Biochemist: The starting design is a 65-residue minibinder against an LTXXQ motif family protein from Mucilaginibacter.

Starting design: MLEGLTEEEREFLDRAIRMAVMLMRELIGLFDPSMSEEEKEEIEDMFVEILMLVFEEFREEMAKQ

Target: MKTNSKLLVILFIAAISLSTVSRTNAQPGTKNMKDSTPEERAQFQTNMMKSKLKLDSGQVSKIREINLKYAKKIQPIITGSDGRFSKMKQAMALQKQKDSELQNVFSKDQYQQYQAFEQEMKNKLTEKLKQN

Predicted starting complex, target first:
Amino acid sequence: MKTNSKLLVILFIAAISLSTVSRTNAQPGTKNMKDSTPEERAQFQTNMMKSKLKLDSGQVSKIREINLKYAKKIQPIITGSDGRFSKMKQAMALQKQKDSELQNVFSKDQYQQYQAFEQEMKNKLTEKLKQN
Amino acid sequence: MLEGLTEEEREFLDRAIRMAVMLMRELIGLFDPSMSEEEKEEIEDMFVEILMLVFEEFREEMAKQ
Repeated sequence: MKTNSKLLVILFIAAISLSTVSRTNAQPGTKNMKDSTPEERAQFQTNMMKSKLKLDSGQVSKIREINLKYAKKIQPIITGSDGRFSKMKQAMALQKQKDSELQNVFSKDQYQQYQAFEQEMKNKLTEKLKQN
Repeated sequence: MLEGLTEEEREFLDRAIRMAVMLMRELIGLFDPSMSEEEKEEIEDMFVEILMLVFEEFREEMAKQ
């Protein structure tokens, strides 16, 4: 496994550890994360997409189904017994599949805005990195 | 810090940031509308700390080549 891939796996594992940190016995400089079920994550994602992309009611119904399906699919990958690199590859493959299904429901303009949301988040992290 | 990056460093950082965004979106629920701005900021700062550590490790490995 190339050094670059190993480092990306380390990032993936650290992020998963953050998502599973208990709310008890808080460590200095860390924050307890809200536990979320697949259903809660799908609801948050659907509400955000509805608001940011101005989804109509028919689209909201289809997007809710897609978001729930993939939130459920990712859960056993994270909690399963596969090796960490395999989990990372599986999660990335699911993300690609999900984006393809979302693209079929979004209008062209909505899909461009959806991709712009990811760019906005990347820019935010980049700005924070510059300040260090 | 982010200025003067080699092409390899810039490409690796882009991949790492993309993964962090994906993880924040899909796995952790960081987009909860009820979450305070302070809570969101703290989570983002934790991802930034992880990214800095991973990127510094990458730069050290590249320097050995």

How does it sit?

Structural biologist: All the structures and outcomes here are computed, and none is measured. The binder has two helices joined by a loop. Helix 1 lays I17, V21 and M24 against a target patch formed by M121, K122, L125 and L129. Helix 2 adds hydrophobic contacts and pairs its acidic side chains with target K124 and K128, while the loop lies against target F44 and M48.

Biochemist: Taking that as the reference, what does D14->E + F31->V do in the first round?

Structural biologist: It is predicted to weaken binding greatly. In the reference, D14 on helix 1 forms a salt bridge with target K122, and loop residue F31 rests on target M48, F117 and M121. The variant cannot be placed reliably, so neither substitution can be singled out.

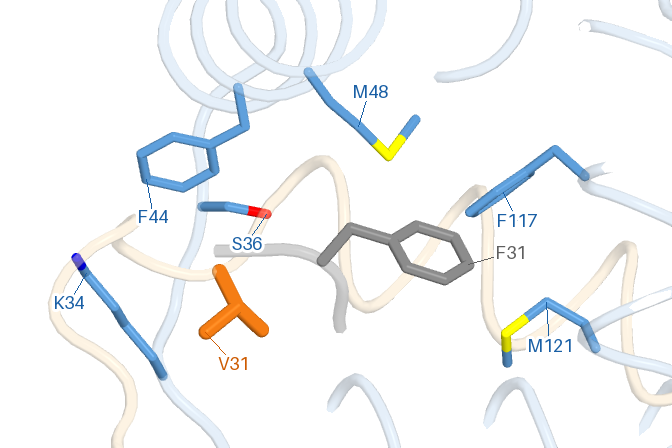
F31->V laid onto the earlier pose near target M48, F117 and M121, with the old side chain gray, the new one orange and target residues blue. Dashes in these pictures mark polar contacts in a single prediction; only those that persist from model to model count as bonds in the text.

Biochemist: What about R18->H + M19->A in helix 1?

Structural biologist: Predicted binding is much stronger, and this becomes the reference. R18 puts a positive charge beside target K122, whereas H18 hydrogen-bonds to target Q95, D99 and E118. M19 touches target L8, L11, M88 and M92, while the smaller A19 sits against A91 and M92. The pose shifts, bringing binder F12 onto target F85 and M92. Less repulsion and a closer fit may both help, but their shares are unknown.

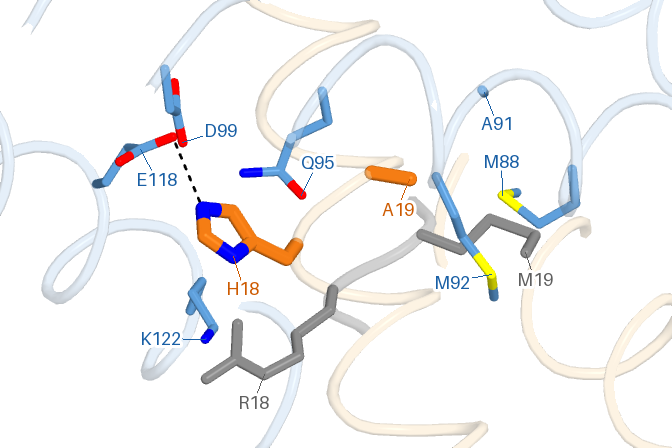
R18->H + M19->A among target A91, M92, Q95, D99, E118 and K122.

Biochemist: And L51->M in helix 2?

Structural biologist: Predicted binding is much weaker. L51 meets target L129, and with methionine no dependable pose emerges. Both are hydrophobic, so leucine's branched shape may be what matters.

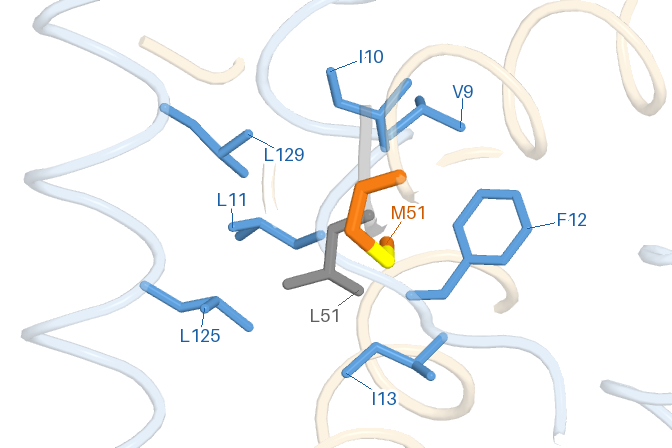
L51->M with target L11, F12, L125 and L129.

Biochemist: How does F31->G + V54->I fare?

Structural biologist: The pair is predicted to weaken binding sharply. F31 rests on target M48, which glycine only grazes. V54 on helix 2 nestles against target R84, F85 and M88, whereas isoleucine finds no lasting contact. Binder H18 also loses its hydrogen bond to target D99. This round alone cannot divide the blame.

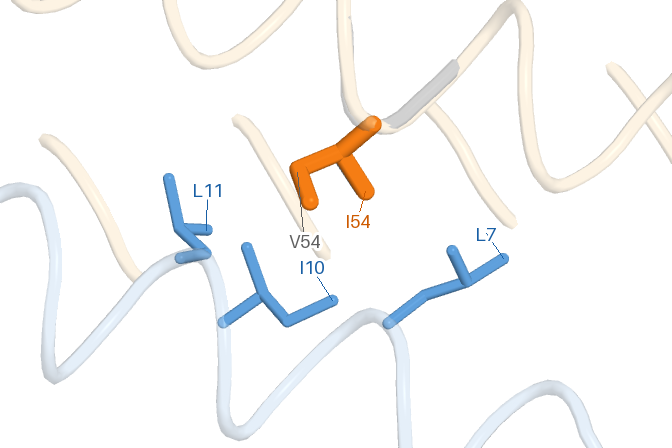
V54->I near target L7, I10 and L11, with the old binder laid onto the new pose.

Biochemist: What happens with V48->W in helix 2?

Structural biologist: Predicted binding is far weaker. V48 lies against target K128 and L129, and the tryptophan variant has no trustworthy placement. Its large ring probably lacks room there.

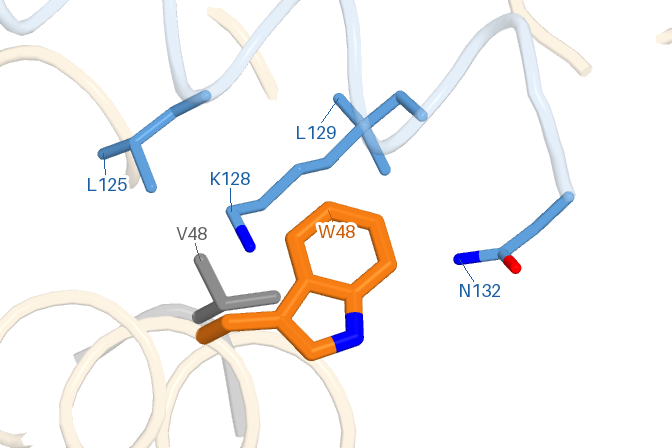
V48->W beside target L125, K128, L129 and N132.

Biochemist: And E44->L, one helical turn earlier?

Structural biologist: That is predicted to weaken binding. Leucine still touches target K124, L125 and K128 but cannot form glutamate's salt bridge with K124. The charge appears to contribute something that packing alone does not.

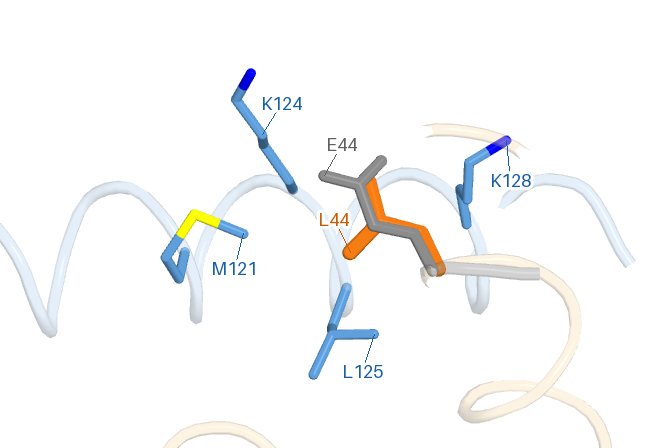
E44->L beside target K124, L125 and K128.

Biochemist: What does V48->H do?

Structural biologist: It is predicted to weaken binding greatly, leaving no reliable pose. Histidine and tryptophan both put a ring where valine meets target K128 and L129, which suggests that this spot suits a compact aliphatic side chain.

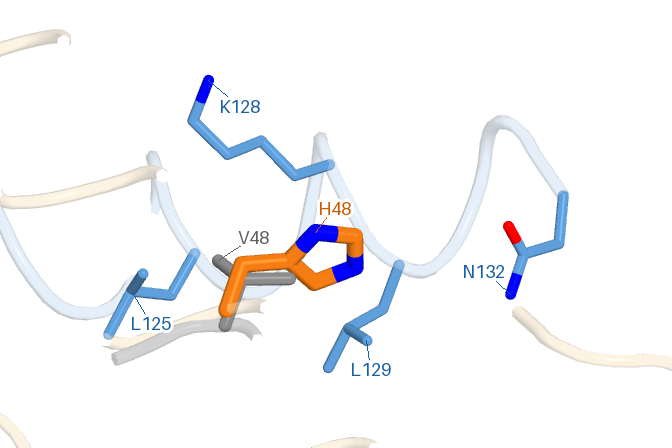
V48->H beside target L125, K128, L129 and N132.

Biochemist: What about F31->G alone?

Structural biologist: Predicted binding is stronger, so G31 joins the reference. The contacts don't explain it: packing against target M48 dwindles to a brush with F44 and M48, and binder H18 loses its bond to target D99. Glycine may let the loop relax. The result also implicates V54->I in the earlier pair's loss.

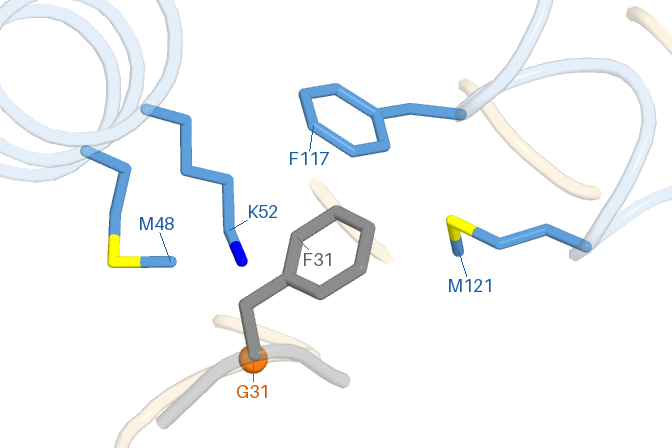
F31->G near target M48, K52, F117 and M121.

Biochemist: And E39->L in helix 2?

Structural biologist: Predicted binding is essentially unchanged, and the reference keeps E39. Neither side chain engages the target consistently, which probably explains why removing the charge matters little.

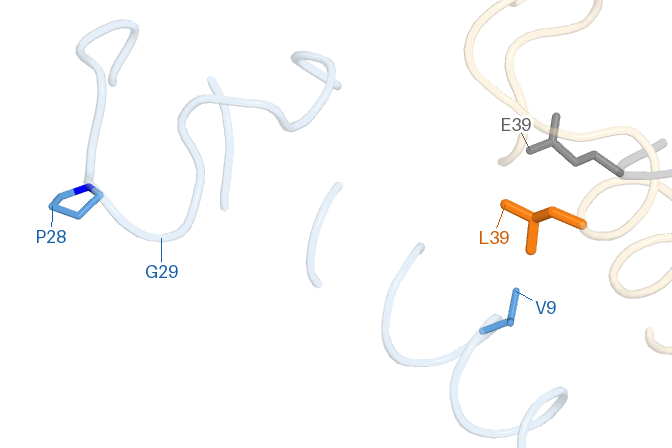
E39->L with target V9, P28 and G29.

Biochemist: How does L30->Y in the loop fare?

Structural biologist: It is predicted to strengthen binding and is carried forward. Tyrosine keeps leucine's contact with target M121 and adds a hydrogen bond to K124. A ring with a polar tip seems well suited to a methionine beside a lysine. Binder E44 also gains a salt bridge with target K128.

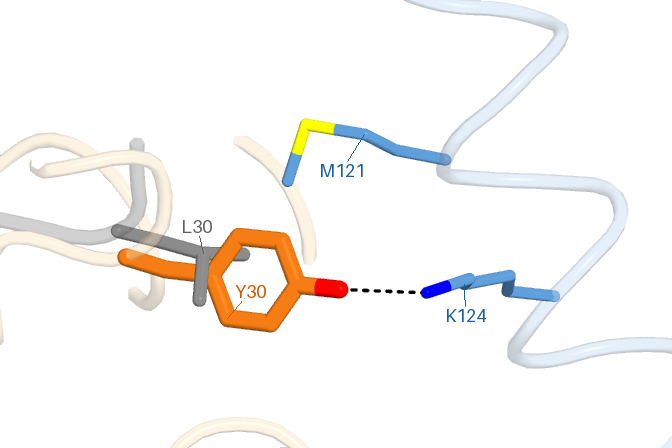
L30->Y beside target M121 and K124.

Biochemist: What about L2->Y, near the binder's N-terminus?

Structural biologist: Predicted binding stays about level, so L2 remains. Leucine touches target L129 and K130, while tyrosine touches T126 and K130, apparently an even trade.

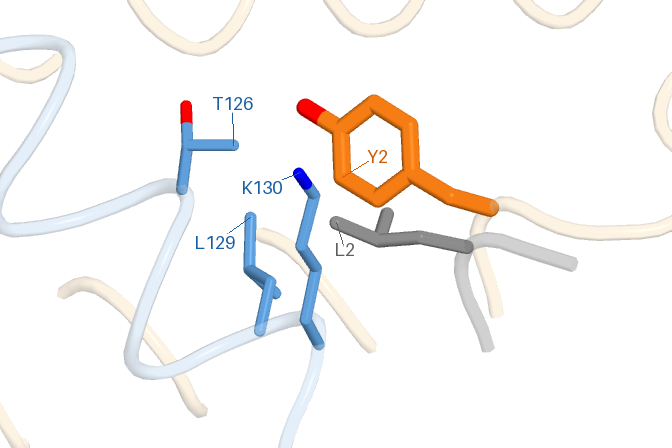
L2->Y beside target T126, L129 and K130.

Biochemist: And R25->T + M35->A?

Structural biologist: There is little change in predicted binding, and the reference stands. On helix 1, threonine keeps the backbone hydrogen bond to target Q45, gives up arginine's salt bridge with target E118 and touches target M121. Loop position 35 has no persistent contact either way. The bridge seems dispensable here, perhaps offset by new packing.

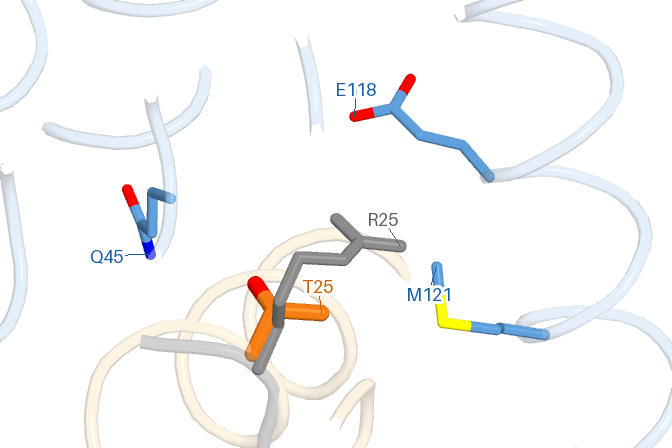
R25->T beside target Q45, E118 and M121.

Biochemist: What comes of Y30->I + E44->D?

Structural biologist: Much weaker predicted binding. Isoleucine stays on target M121 but loses the hydrogen bond to K124. The shorter aspartate keeps the salt bridge with target K124 but loses the one with K128. Either loss could matter, and new contacts elsewhere evidently don't compensate.

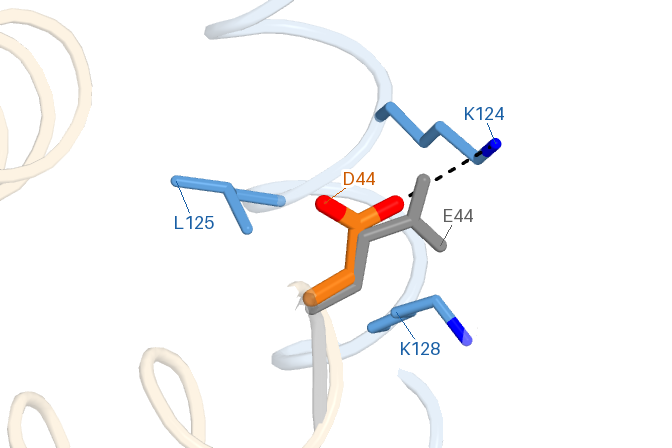
E44->D beside target K124, L125 and K128.

Biochemist: How about R15->W in helix 1?

Structural biologist: It is predicted to weaken binding markedly. Arginine touches target M92, and tryptophan reaches M88 as well, but the pose shifts. Binder D14 loses its salt bridge with target K122, H18 its bond to target Q95, and binder F12 its contact with target M92. The added bulk seems to unseat the helix.

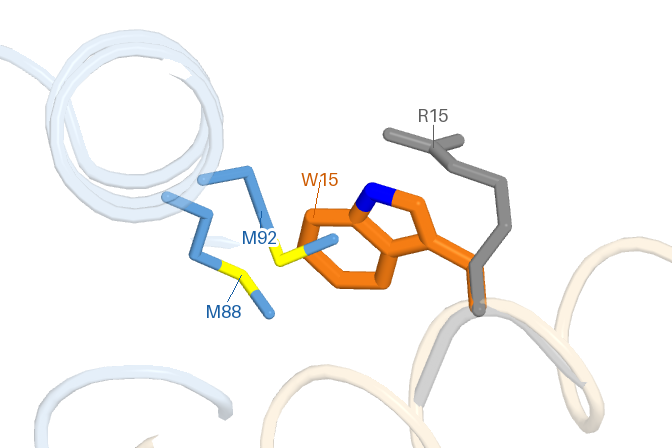
R15->W near target M88 and M92, with the old binder laid onto the new pose.

Biochemist: And A19->G + M22->E, along the same helix?

Structural biologist: Predicted binding is far weaker, with no credible pose. A19 sits against target A91 and M92, and M22 against target A91 and Q95. Glycine could destabilize the helix, and glutamate could bring a charge into a snug site, but this round doesn't separate those effects.

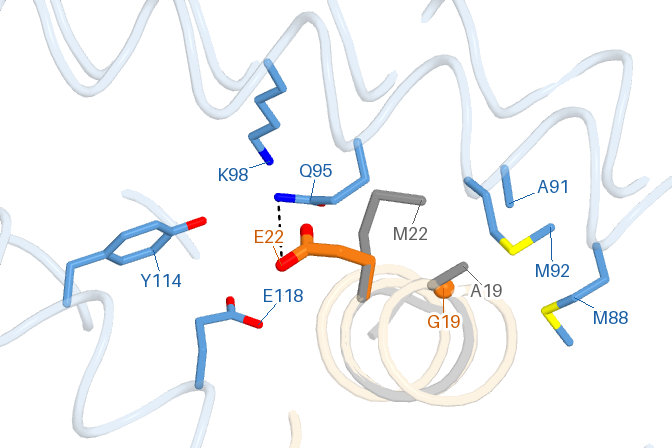
A19->G + M22->E near target A91, M92, Q95 and K98.

Biochemist: What does A16->Y + R25->L do?

Structural biologist: Together they are predicted to weaken binding greatly, and the variant's placement is uncertain. A16 on helix 1 only skims target M88 and M92, yet tyrosine may be too large there. Leucine cannot replace R25's salt bridge with target E118, although the threonine variant manages without it. That makes crowding plausible but unproven.

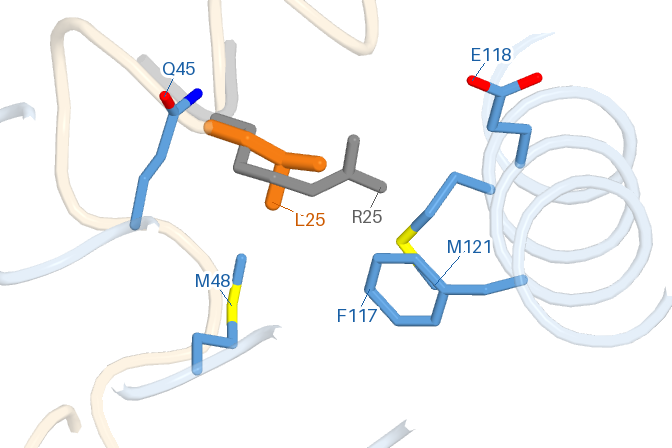
R25->L near target Q45, M48, E118 and M121.

Biochemist: What about L23->W, also in helix 1?

Structural biologist: Predicted binding is much weaker. Both side chains touch target I74 and A91, so the local contacts explain little. Binder H18 loses its hydrogen bond to target Q95, hinting that the larger ring disturbs the neighboring fit.

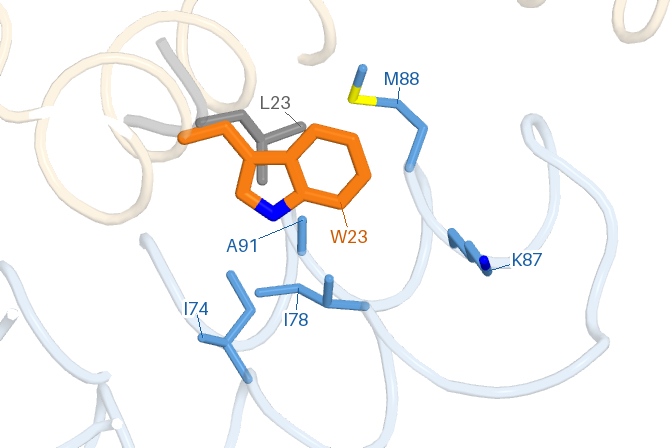
L23->W among target I74, I78, M88 and A91.

Biochemist: And R25->Q?

Structural biologist: Predicted binding is about the same, so R25 stays. Glutamine keeps the backbone hydrogen bond to target Q45, replaces the salt bridge to target E118 with a hydrogen bond, and touches target M121. A neutral polar residue appears sufficient.

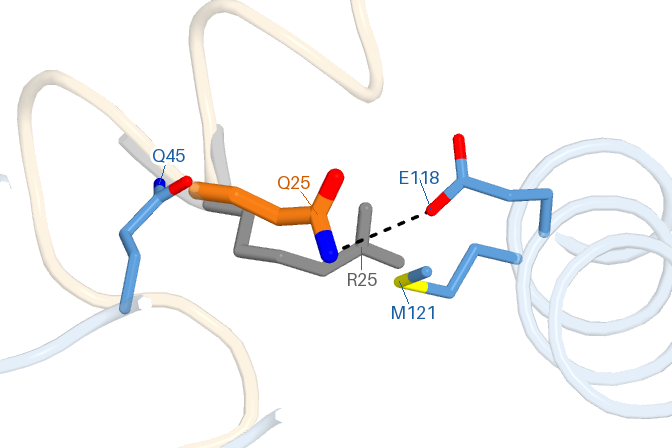
R25->Q beside target Q45, E118 and M121.

Biochemist: Which design comes out best overall?

Structural biologist: The one carrying R18->H + M19->A + L30->Y + F31->G. Its predicted binding is much stronger than the starting design's, and its interface is modelled with confidence.

Its sequence: MLEGLTEEEREFLDRAIHAAVMLMRELIGYGDPSMSEEEKEEIEDMFVEILMLVFEEFREEMAKQ

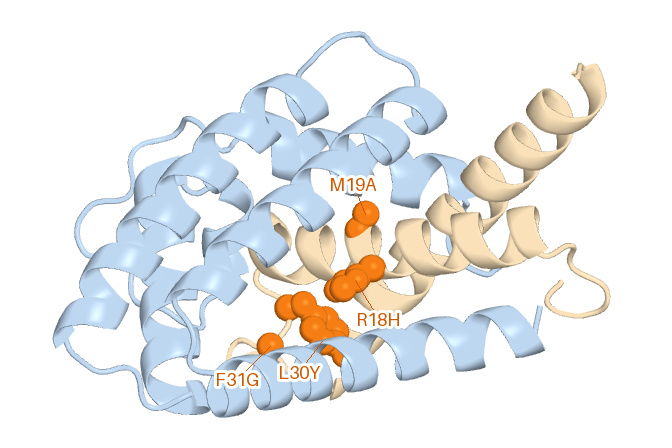
The whole final complex, with the target pale blue, the binder pale orange and side chains that differ from the start as orange spheres.

Biochemist: So what does this target want from a binder?

Structural biologist: The predictions favor a closely fitting hydrophobic face with well-placed polar partners. On helix 1, they favor H18 and a small A19 together, the first hydrogen-bonding to target Q95 and E118, the second lying against target A91 and M92. In the loop, they favor tyrosine at 30, reaching target M121 and K124, and glycine at 31. On helix 2, they favor glutamate at 44 for target K124 and K128, branched aliphatic V48 and L51 against target L129, and probably valine at 54 against target F85 and M88.

Binder positions 2, 25, 35 and 39 tolerate the substitutions in the level rounds, with no predicted gain. The predictions argue against tryptophan at binder positions 15, 23 and 48, histidine at 48, methionine at 51, and trading the charge at 44 for leucine. Extra hydrophobic bulk alone does not buy stronger predicted binding here.